The target is a glycoside hydrolase family 95-like protein from an unclassified Caulobacter.

Target sequence: MTEMILQSRNDQIYLLPALPSAWPSGHVTGLRARGAVGVDVSWTRGKLESAVLTAAADGRHHVRYGASAIDLDVKKGQRVRLTARDGVLRRA

Starting minibinder: LPYLSLDIEMYPGASVVPNMPLEDLDLEKILKEQIEIIKAFYKYAKEEGQDFKVNIEVKDAKDPKKYEKKLKKLKKEAEKVVKELKKLQ

The predicted pose of the binder on its target:
């Protein structure tokens, strides 16, 4: 997997952990994270714009973006949208 | 403003689509960087045993001919890289 955009290990999901400076904007769809979670990410100006997590199973996930983190308890079929303002993850 | 859009399909249903503003500064360096990033994505996509596809476009250009030669070169290099990597399977 391209760890530049998404890294998943243990119960941790890292968004944009090493986004190339050559890619100031863009999106990714259809990525998979451990624990049966689909992940879509969009970014602009080198920063997270939004992420959508789609759960295929119940689970708890620790989502990180830079120094910010949010804990999510999800149920099968649930979609969770995250945004970032000033580098801070928030559930939308 | 014109931008370069890559559609890198790592496996069916999974695409990375970076969009890069085109500036008049050092286009050759930018093109070389994209090729190296494409190689890195192919290396990881190969672990999934899937088709890897790359499509490259210039969008929103008022004068697309300005970029035509360099875009054609980038497409050819990307196709060559993907073709060579597939032979190693």

All the structures and outcomes here come from computation, and no affinity has been measured.

Round 1 makes three mutations in the binder, Met10→Leu, Ala14→Met and Pro18→Tyr, and the variant is predicted to bind far worse than the starting design. In that design, Met10 on the first strand rests against the target's Thr2, while Ala14 and Pro18 on the second strand meet its Gly30 and Trp23. The variant cannot be placed reliably on the target, so there are no new contacts to compare and no way to single out a cause. The starting design remains the reference.

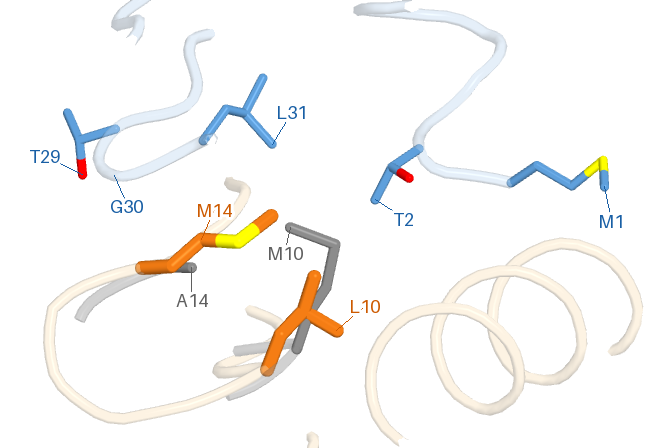
Binder mutations Ala14→Met and Met10→Leu near the target's Thr2, Thr29 and Gly30, with old side chains in gray, new ones in orange and target residues in blue. Each close-up shows one of several predicted models, with close polar atoms joined by dashes; the text goes by what most predictions agree on, which may be fewer bonds.

Round 2 pairs Pro18→His with Leu31→Lys, and predicted affinity decreases sharply. Pro18 lies against the target's Trp23, whereas Leu31, on the binder's first helix, has no lasting contact with the target. Again, no dependable binding arrangement emerges. A polar imidazole may be a poor match for the surface around Trp23, but the lysine could also contribute. Neither is kept.

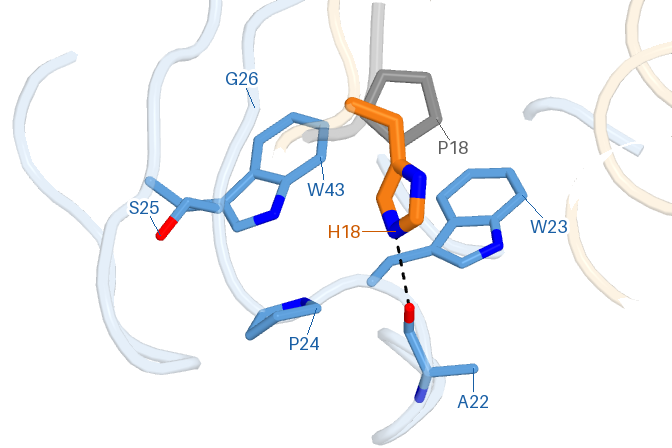
Pro18→His beside the target's Trp23, Pro24 and Trp43.

In round 3, Glu33→Val and Phe41→Thr, both on the first helix, are predicted to destabilize the complex severely. Binder Glu33 only grazes the target's Ala22, but Phe41 covers Thr2, Met4, Ile5 and Trp23. The variant's position is too uncertain to interpret. Lost aromatic surface may matter, as may the poor helix propensity of two β-branched residues. The reference is unchanged.

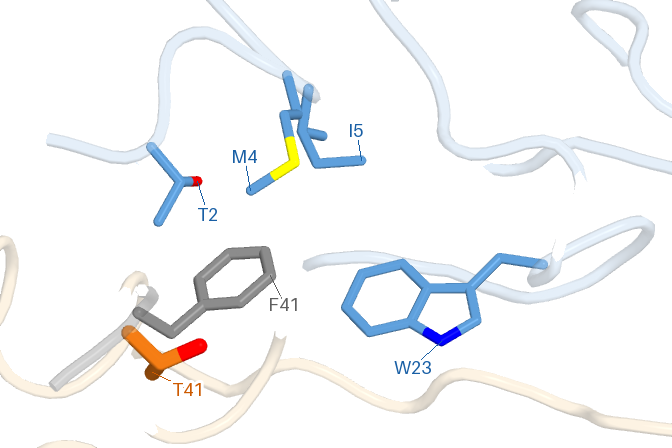
Phe41→Thr, with the variant laid onto the earlier design's pose, near the target's Thr2, Met4, Ile5 and Trp23.

Round 4 tries Tyr11→Gly with Met20→Pro, for a large predicted loss. In the reference, binder Tyr11 leans on the target's Arg32 and Met20 on its Trp23. The model finds no convincing placement for the variant. Glycine removes a side chain and adds flexibility, while proline constrains the second strand and removes a backbone NH, so either might be responsible. Both are dropped.

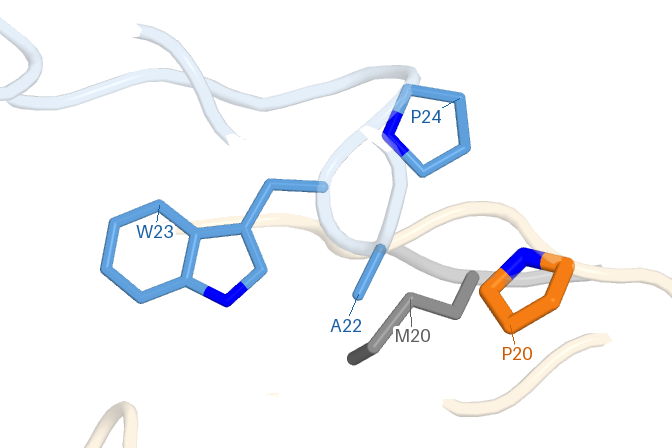
Met20→Pro near the target's Ala22, Trp23 and Pro24.

Round 5 changes two neighbors on the first helix, Ile30→Ala and Leu31→Arg, and is predicted to strengthen binding greatly. Neither original residue touches the target consistently, and Arg31 doesn't either. Ala30, however, makes a hydrogen bond from its backbone to the target's Trp23.

The surroundings rearrange too. Binder Leu4 and Leu6 now meet Trp23, while Ile8 and Val16 lose contact with it and Gln34 gives up its hydrogen bond to it. Binder Lys29 gains a hydrogen bond to the target's Ser21. My inference is that removing the branched isoleucine lets the tryptophan settle differently against the binder, although the two mutations are not tested separately. This variant becomes the reference.

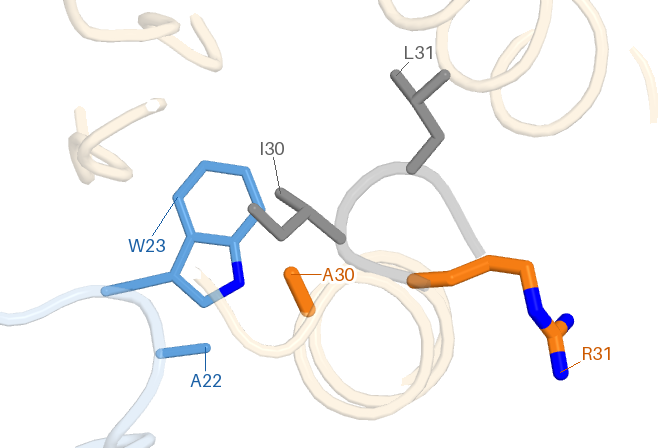
Ile30→Ala and Leu31→Arg, shown with the target's Ala22 and Trp23.

Round 6 is the single mutation Glu36→Gln, which leaves predicted affinity essentially unchanged. On the first helix, the glutamate just brushes the target's Met4, and the glutamine sits against it more fully. Removing the charge and tightening this contact seem to matter little, so Glu36 stays.

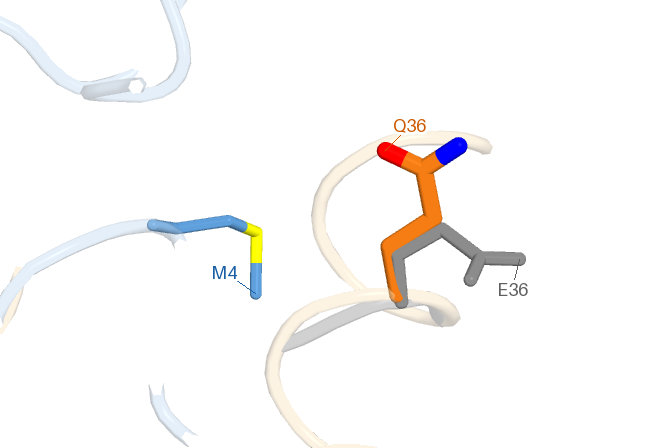
Glu36→Gln next to the target's Met4.

Round 7 combines Pro18→Phe with Glu79→Asp and gives a clear predicted gain. Where the proline touches only the target's Trp23, the phenylalanine reaches Ile5, Pro20, Trp23 and Trp43. Position 79, on the second helix, stays out of contact. Elsewhere, binder Ser15 gains a hydrogen bond to Thr29, Lys29 meets Ala22 and Ala30 closes against Trp23, while Glu33 loses touch with Trp23 and Phe41 with the target's Leu31.

The likeliest explanation is a nonpolar ring filling a hydrophobic pocket, though Phe18 is not isolated. The more polar tyrosine and histidine of rounds 1 and 2 may suit that pocket less well, but they came with other mutations and on an earlier reference. Both Phe18 and Asp79 carry forward.

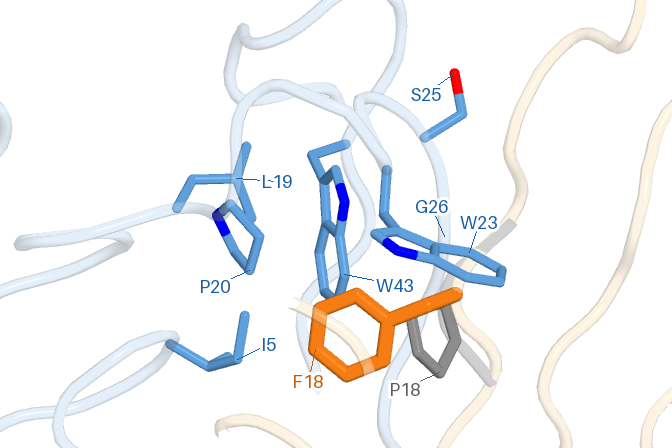
Pro18→Phe among the target's Ile5, Pro20, Trp23 and Trp43.

With Asn19→Asp, Glu33→Ile and Lys43→Arg, round 8 is predicted to bind much worse. Binder Asp19 keeps the asparagine's contacts with the target's Ser25. In the reference, Glu33 now hydrogen-bonds to Ser21 and to the backbone of Ser21 and Ala22. Isoleucine still lies against Pro20 and Ala22 and adds Trp23, but its side chain cannot make those bonds. Arg43 loses the lysine's contact with the target's Met1, and the side-chain bond from binder Ser15 to Thr29 disappears.

I suspect the lost glutamate bonds most, since added nonpolar contact need not compensate for leaving a loop's polar groups without partners. The other mutations may share the blame, and none is kept.

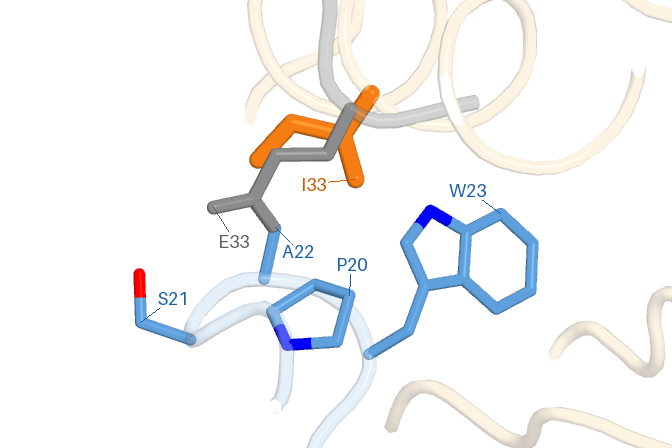
Glu33→Ile against the target's Pro20, Ser21, Ala22 and Trp23.

Round 9 tests Asn19→Pro alone, and it is predicted to weaken binding drastically. Binder Asn19 pairs backbone to backbone with the target's Ser25, helping join the second strand to a target strand. With proline, the model has no trustworthy arrangement for the complex. Proline lacks an amide hydrogen and fits poorly into regular strand pairing, which plausibly explains the loss. Asn19 stays.

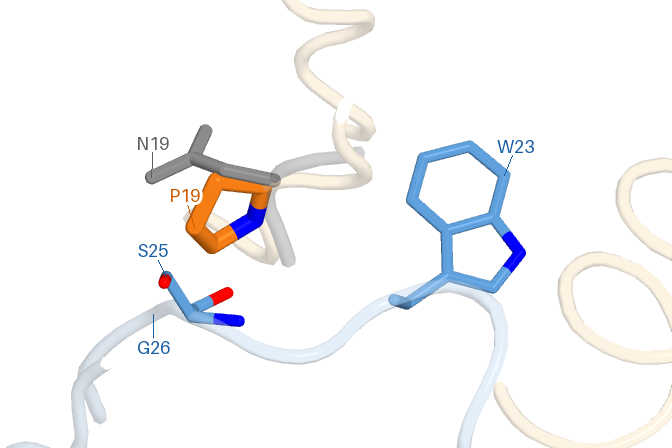
Asn19→Pro, with the variant laid onto the earlier design's pose, beside the target's Trp23, Ser25 and Gly26.

Asn19→Ser, in round 10, makes no real difference to predicted binding. Serine gives up the asparagine's packing against the target's Ser25 but keeps the backbone hydrogen bond. Taken with the proline result, this suggests that the main chain does the important work here. The reference stands.

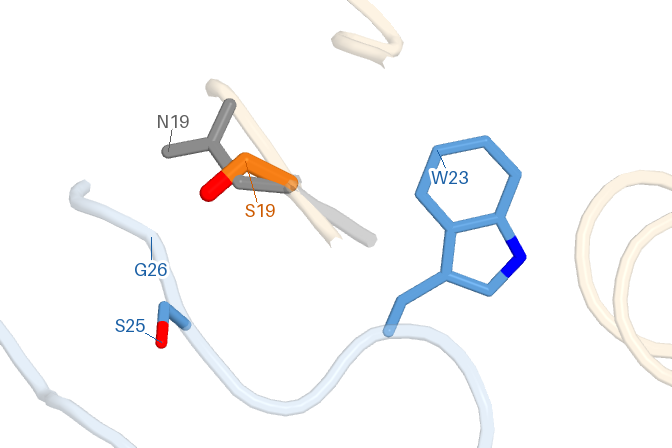
Asn19→Ser near the target's Ser25 and Gly26.

In round 11, Met20→Ala is predicted to stabilize the complex. Both side chains touch the target's Trp23, so a methyl group is enough to maintain that contact. Farther away, binder Glu48 gains a salt bridge with the target's Arg32. The smaller residue may let the binder seat more comfortably without the backbone constraint of round 4's proline, though the contacts don't show how the distant salt bridge arises. Ala20 joins the reference.

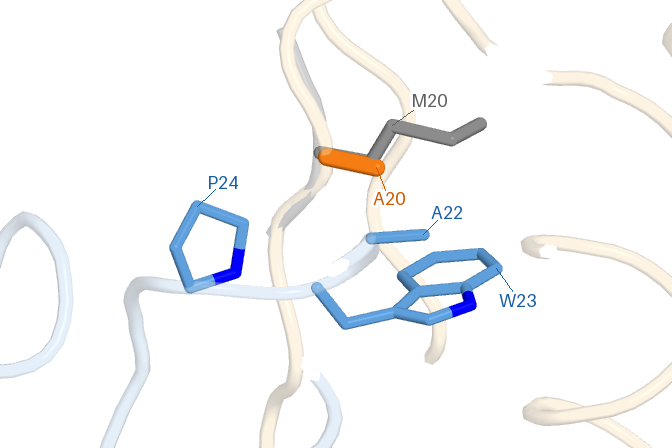
Met20→Ala beside the target's Ala22, Trp23 and Pro24.

Round 12 introduces Gln34→Met and Ile56→Leu, and predicted affinity holds about level. On the first helix, methionine lies against the target's Trp23 as the glutamine does. Leu56, on the third strand, reaches that tryptophan where the isoleucine does not. More hydrophobic contact with Trp23 is apparently no guarantee of a gain, and the pair is not adopted.

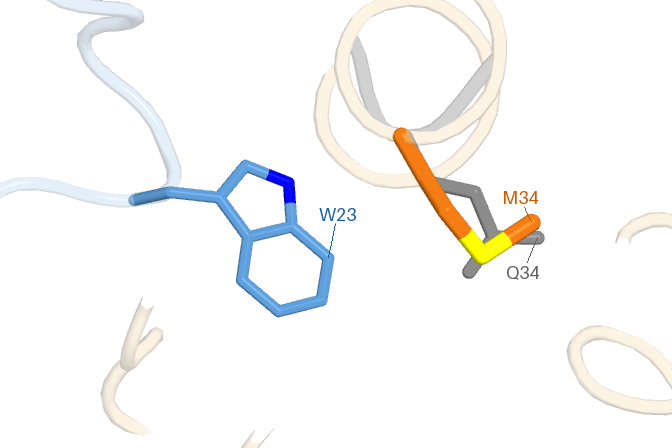
Gln34→Met against the target's Trp23.

Round 13 makes Asn19→Gln, and the variant is predicted to bind about as well as the reference. Glutamine preserves both the backbone bond and the packing with the target's Ser25. Binder Ser15 loses its side-chain hydrogen bond to Thr29 at no evident cost, which makes that bond an unlikely explanation for round 8. Asn19 is retained.

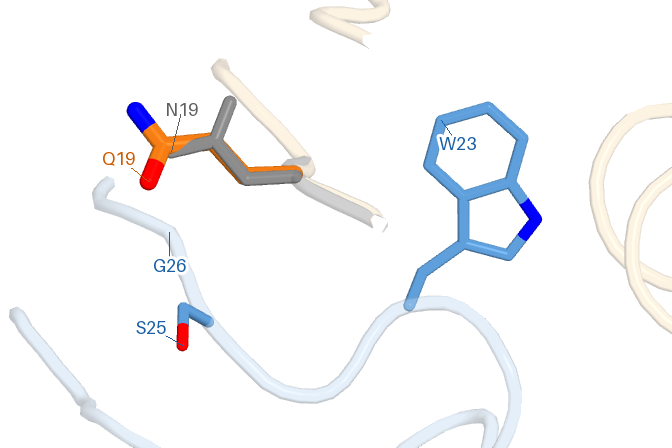
Asn19→Gln near the target's Ser25 and Gly26.

Tyr3→Ala and Val16→Gly come together in round 14, with neither a predicted gain nor a loss. Position 3, on the first strand, has no regular target partner either way. Binder Val16 rests on the target's Val28, whereas glycine only skims His27 and Val28. Binder Phe18 and Phe41 both pick up contact with Val28, perhaps compensating for the missing valine. Phe18 also leaves the target's Pro20, and Glu33 regains Trp23. The reference stays as it is.

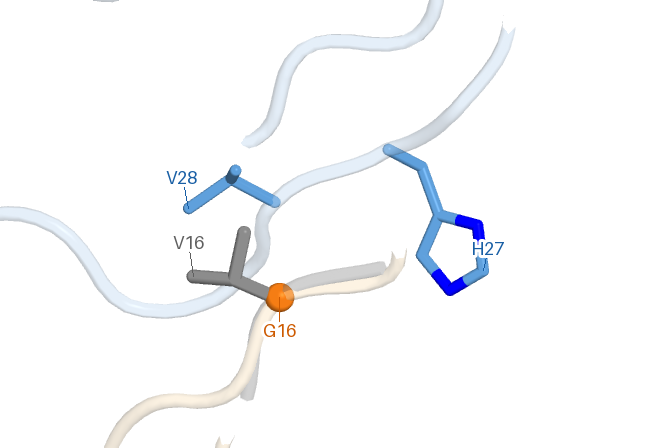
Val16→Gly beside the target's His27 and Val28.

Round 15 takes Val16→Gly by itself, and predicted binding is again about the same. The same contacts shift, with both phenylalanines reaching the target's Val28. The glycine is therefore enough to produce the rearrangement, and Tyr3→Ala seems to have added little. This variant is not carried forward.

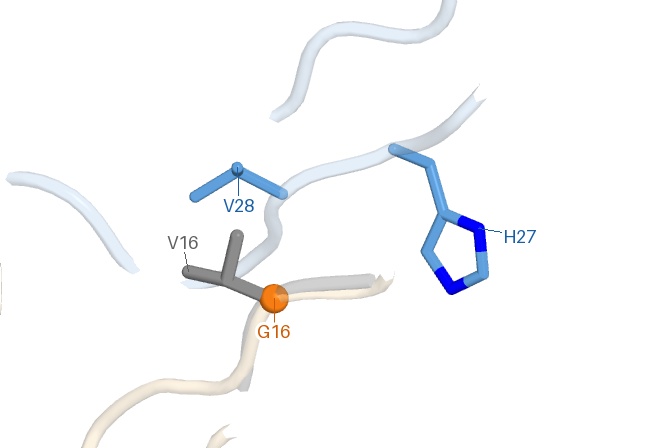
Val16→Gly as a single mutation, with the target's His27 and Val28.

In round 16, Leu1→Gly has no appreciable effect on predicted affinity. This residue sits in a loop at the binder's N-terminus and does not engage the target in either form, so the result is unsurprising. Leu1 remains.

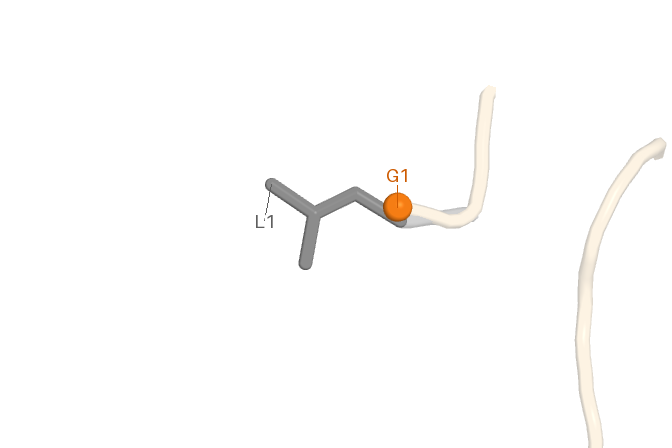
Leu1→Gly, with no target residue close enough to be drawn.

Round 17 combines Glu23→Pro with Ala30→Leu, and the predicted stability of the complex hardly moves. Binder position 23 is in a loop and makes no persistent target contact. Leu30 keeps the alanine's backbone bond and packing with the target's Trp23 and adds Ala22. Position 30 can thus accept a larger residue, so any benefit from it in round 5 may reflect losing isoleucine's β-branch more than losing bulk. Neither mutation is kept.

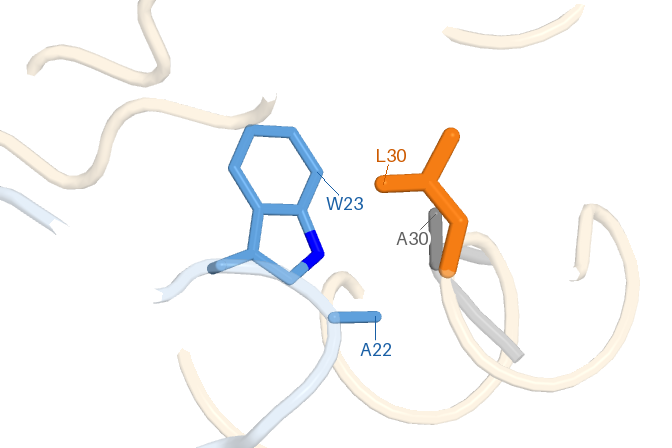
Ala30→Leu next to the target's Ala22 and Trp23.

Round 18 brings together Val16→Gly, Gln34→Met and Lys86→Glu, and predicted affinity increases. Gly16 again trades the valine's contact with the target's Val28 for a faint touch on His27 and Val28. Met34 stays against Trp23, and position 86, on the second helix, makes no target contact. Binder Phe18 gains Val28, Glu33 gains Trp23 and Phe41 gains Ile5.

Gly16 was neutral alone, as was Met34 alongside Leu56. They may repack the hydrophobic patch better together, or the charge reversal at 86 may help indirectly, but the contacts don't settle it. All three enter the reference.

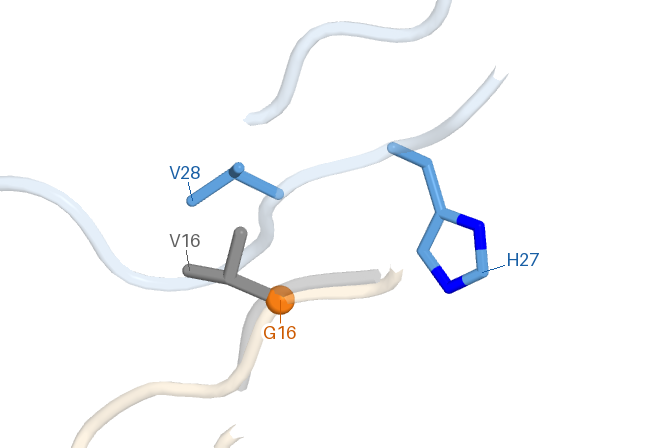
Val16→Gly near the target's His27 and Val28.

Round 19 makes Ser15→Asn, Ile37→Tyr and Phe41→Gly, with little change in predicted binding. Binder Asn15 keeps the backbone bond to the target's Thr29 but loses the side-chain one. Gly41 abandons the phenylalanine's contacts with Thr2, Ile5 and Val28 and only grazes Met1. One helical turn away, Tyr37 keeps the isoleucine's contacts with Met4, Pro20 and Trp23 and extends to Ile5. Binder Glu36 also meets Met4, while Phe18 loses Trp23.

The tyrosine may replace some of the missing aromatic surface. Phe41 is evidently dispensable in this context, so its removal need not be the whole explanation for round 3. The reference is unchanged.

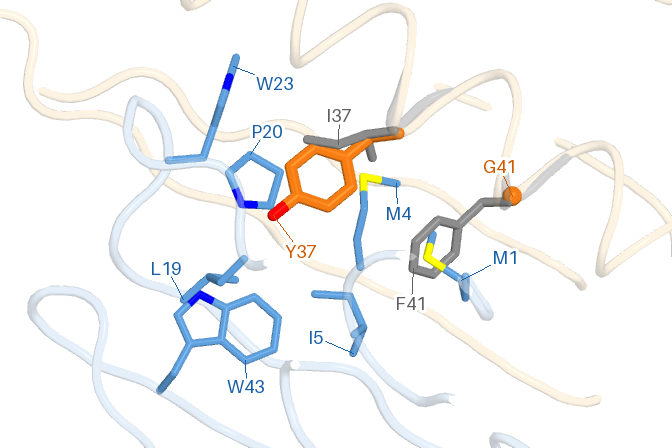
Ile37→Tyr and Phe41→Gly near the target's Met1, Met4, Ile5, Pro20 and Trp23.

The best design overall is the one from round 18, which is predicted to bind far better than the start and has a confidently modelled interface. It carries Val16→Gly, Pro18→Phe, Met20→Ala, Ile30→Ala, Leu31→Arg, Gln34→Met, Glu79→Asp and Lys86→Glu.

Final sequence: LPYLSLDIEMYPGASGVFNAPLEDLDLEKARKEMIEIIKAFYKYAKEEGQDFKVNIEVKDAKDPKKYEKKLKKLKKEADKVVKELEKLQ

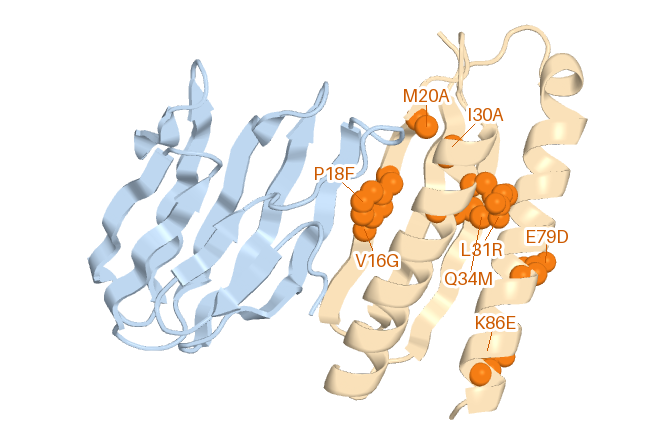
The whole final complex, with the target in pale blue, the binder in pale orange and side chains that differ from the start as orange spheres.

For this target, the predictions favor a binder that pairs a strand with Ser25, His27 and Thr29 and surrounds Trp23. Binder positions 15, 17 and 19 supply the pairing through their backbones. At 19, asparagine, serine and glutamine serve about equally, and proline should be avoided.

Around the target's Trp23, fit appears to count for more than bulk. The favored arrangement has leucines at binder positions 4 and 6, a small alanine at 20, alanine or leucine at 30, and methionine at 34. At 18 it has a nonpolar aromatic, phenylalanine, reaching the target's Ile5, Trp23, Val28 and Trp43, with glycine at 16 leaving it room. Tyrosine or histidine at 18 and proline at 20 appear only in combinations with large predicted losses.

Along the first helix, the predictions favor polar partners for the target's Ser21–Ala22 loop, supplied by binder Lys29 and Glu33. Both variants with a β-branched hydrophobic residue at 33 fare much worse, though each carries other mutations. Farther along, binder Ile37, Phe41 and Tyr44 cover the target's N-terminal residues, including Met1, Thr2, Met4 and Ile5. That patch appears to want hydrophobic or aromatic cover, with some freedom over whether the ring comes from position 37 or 41.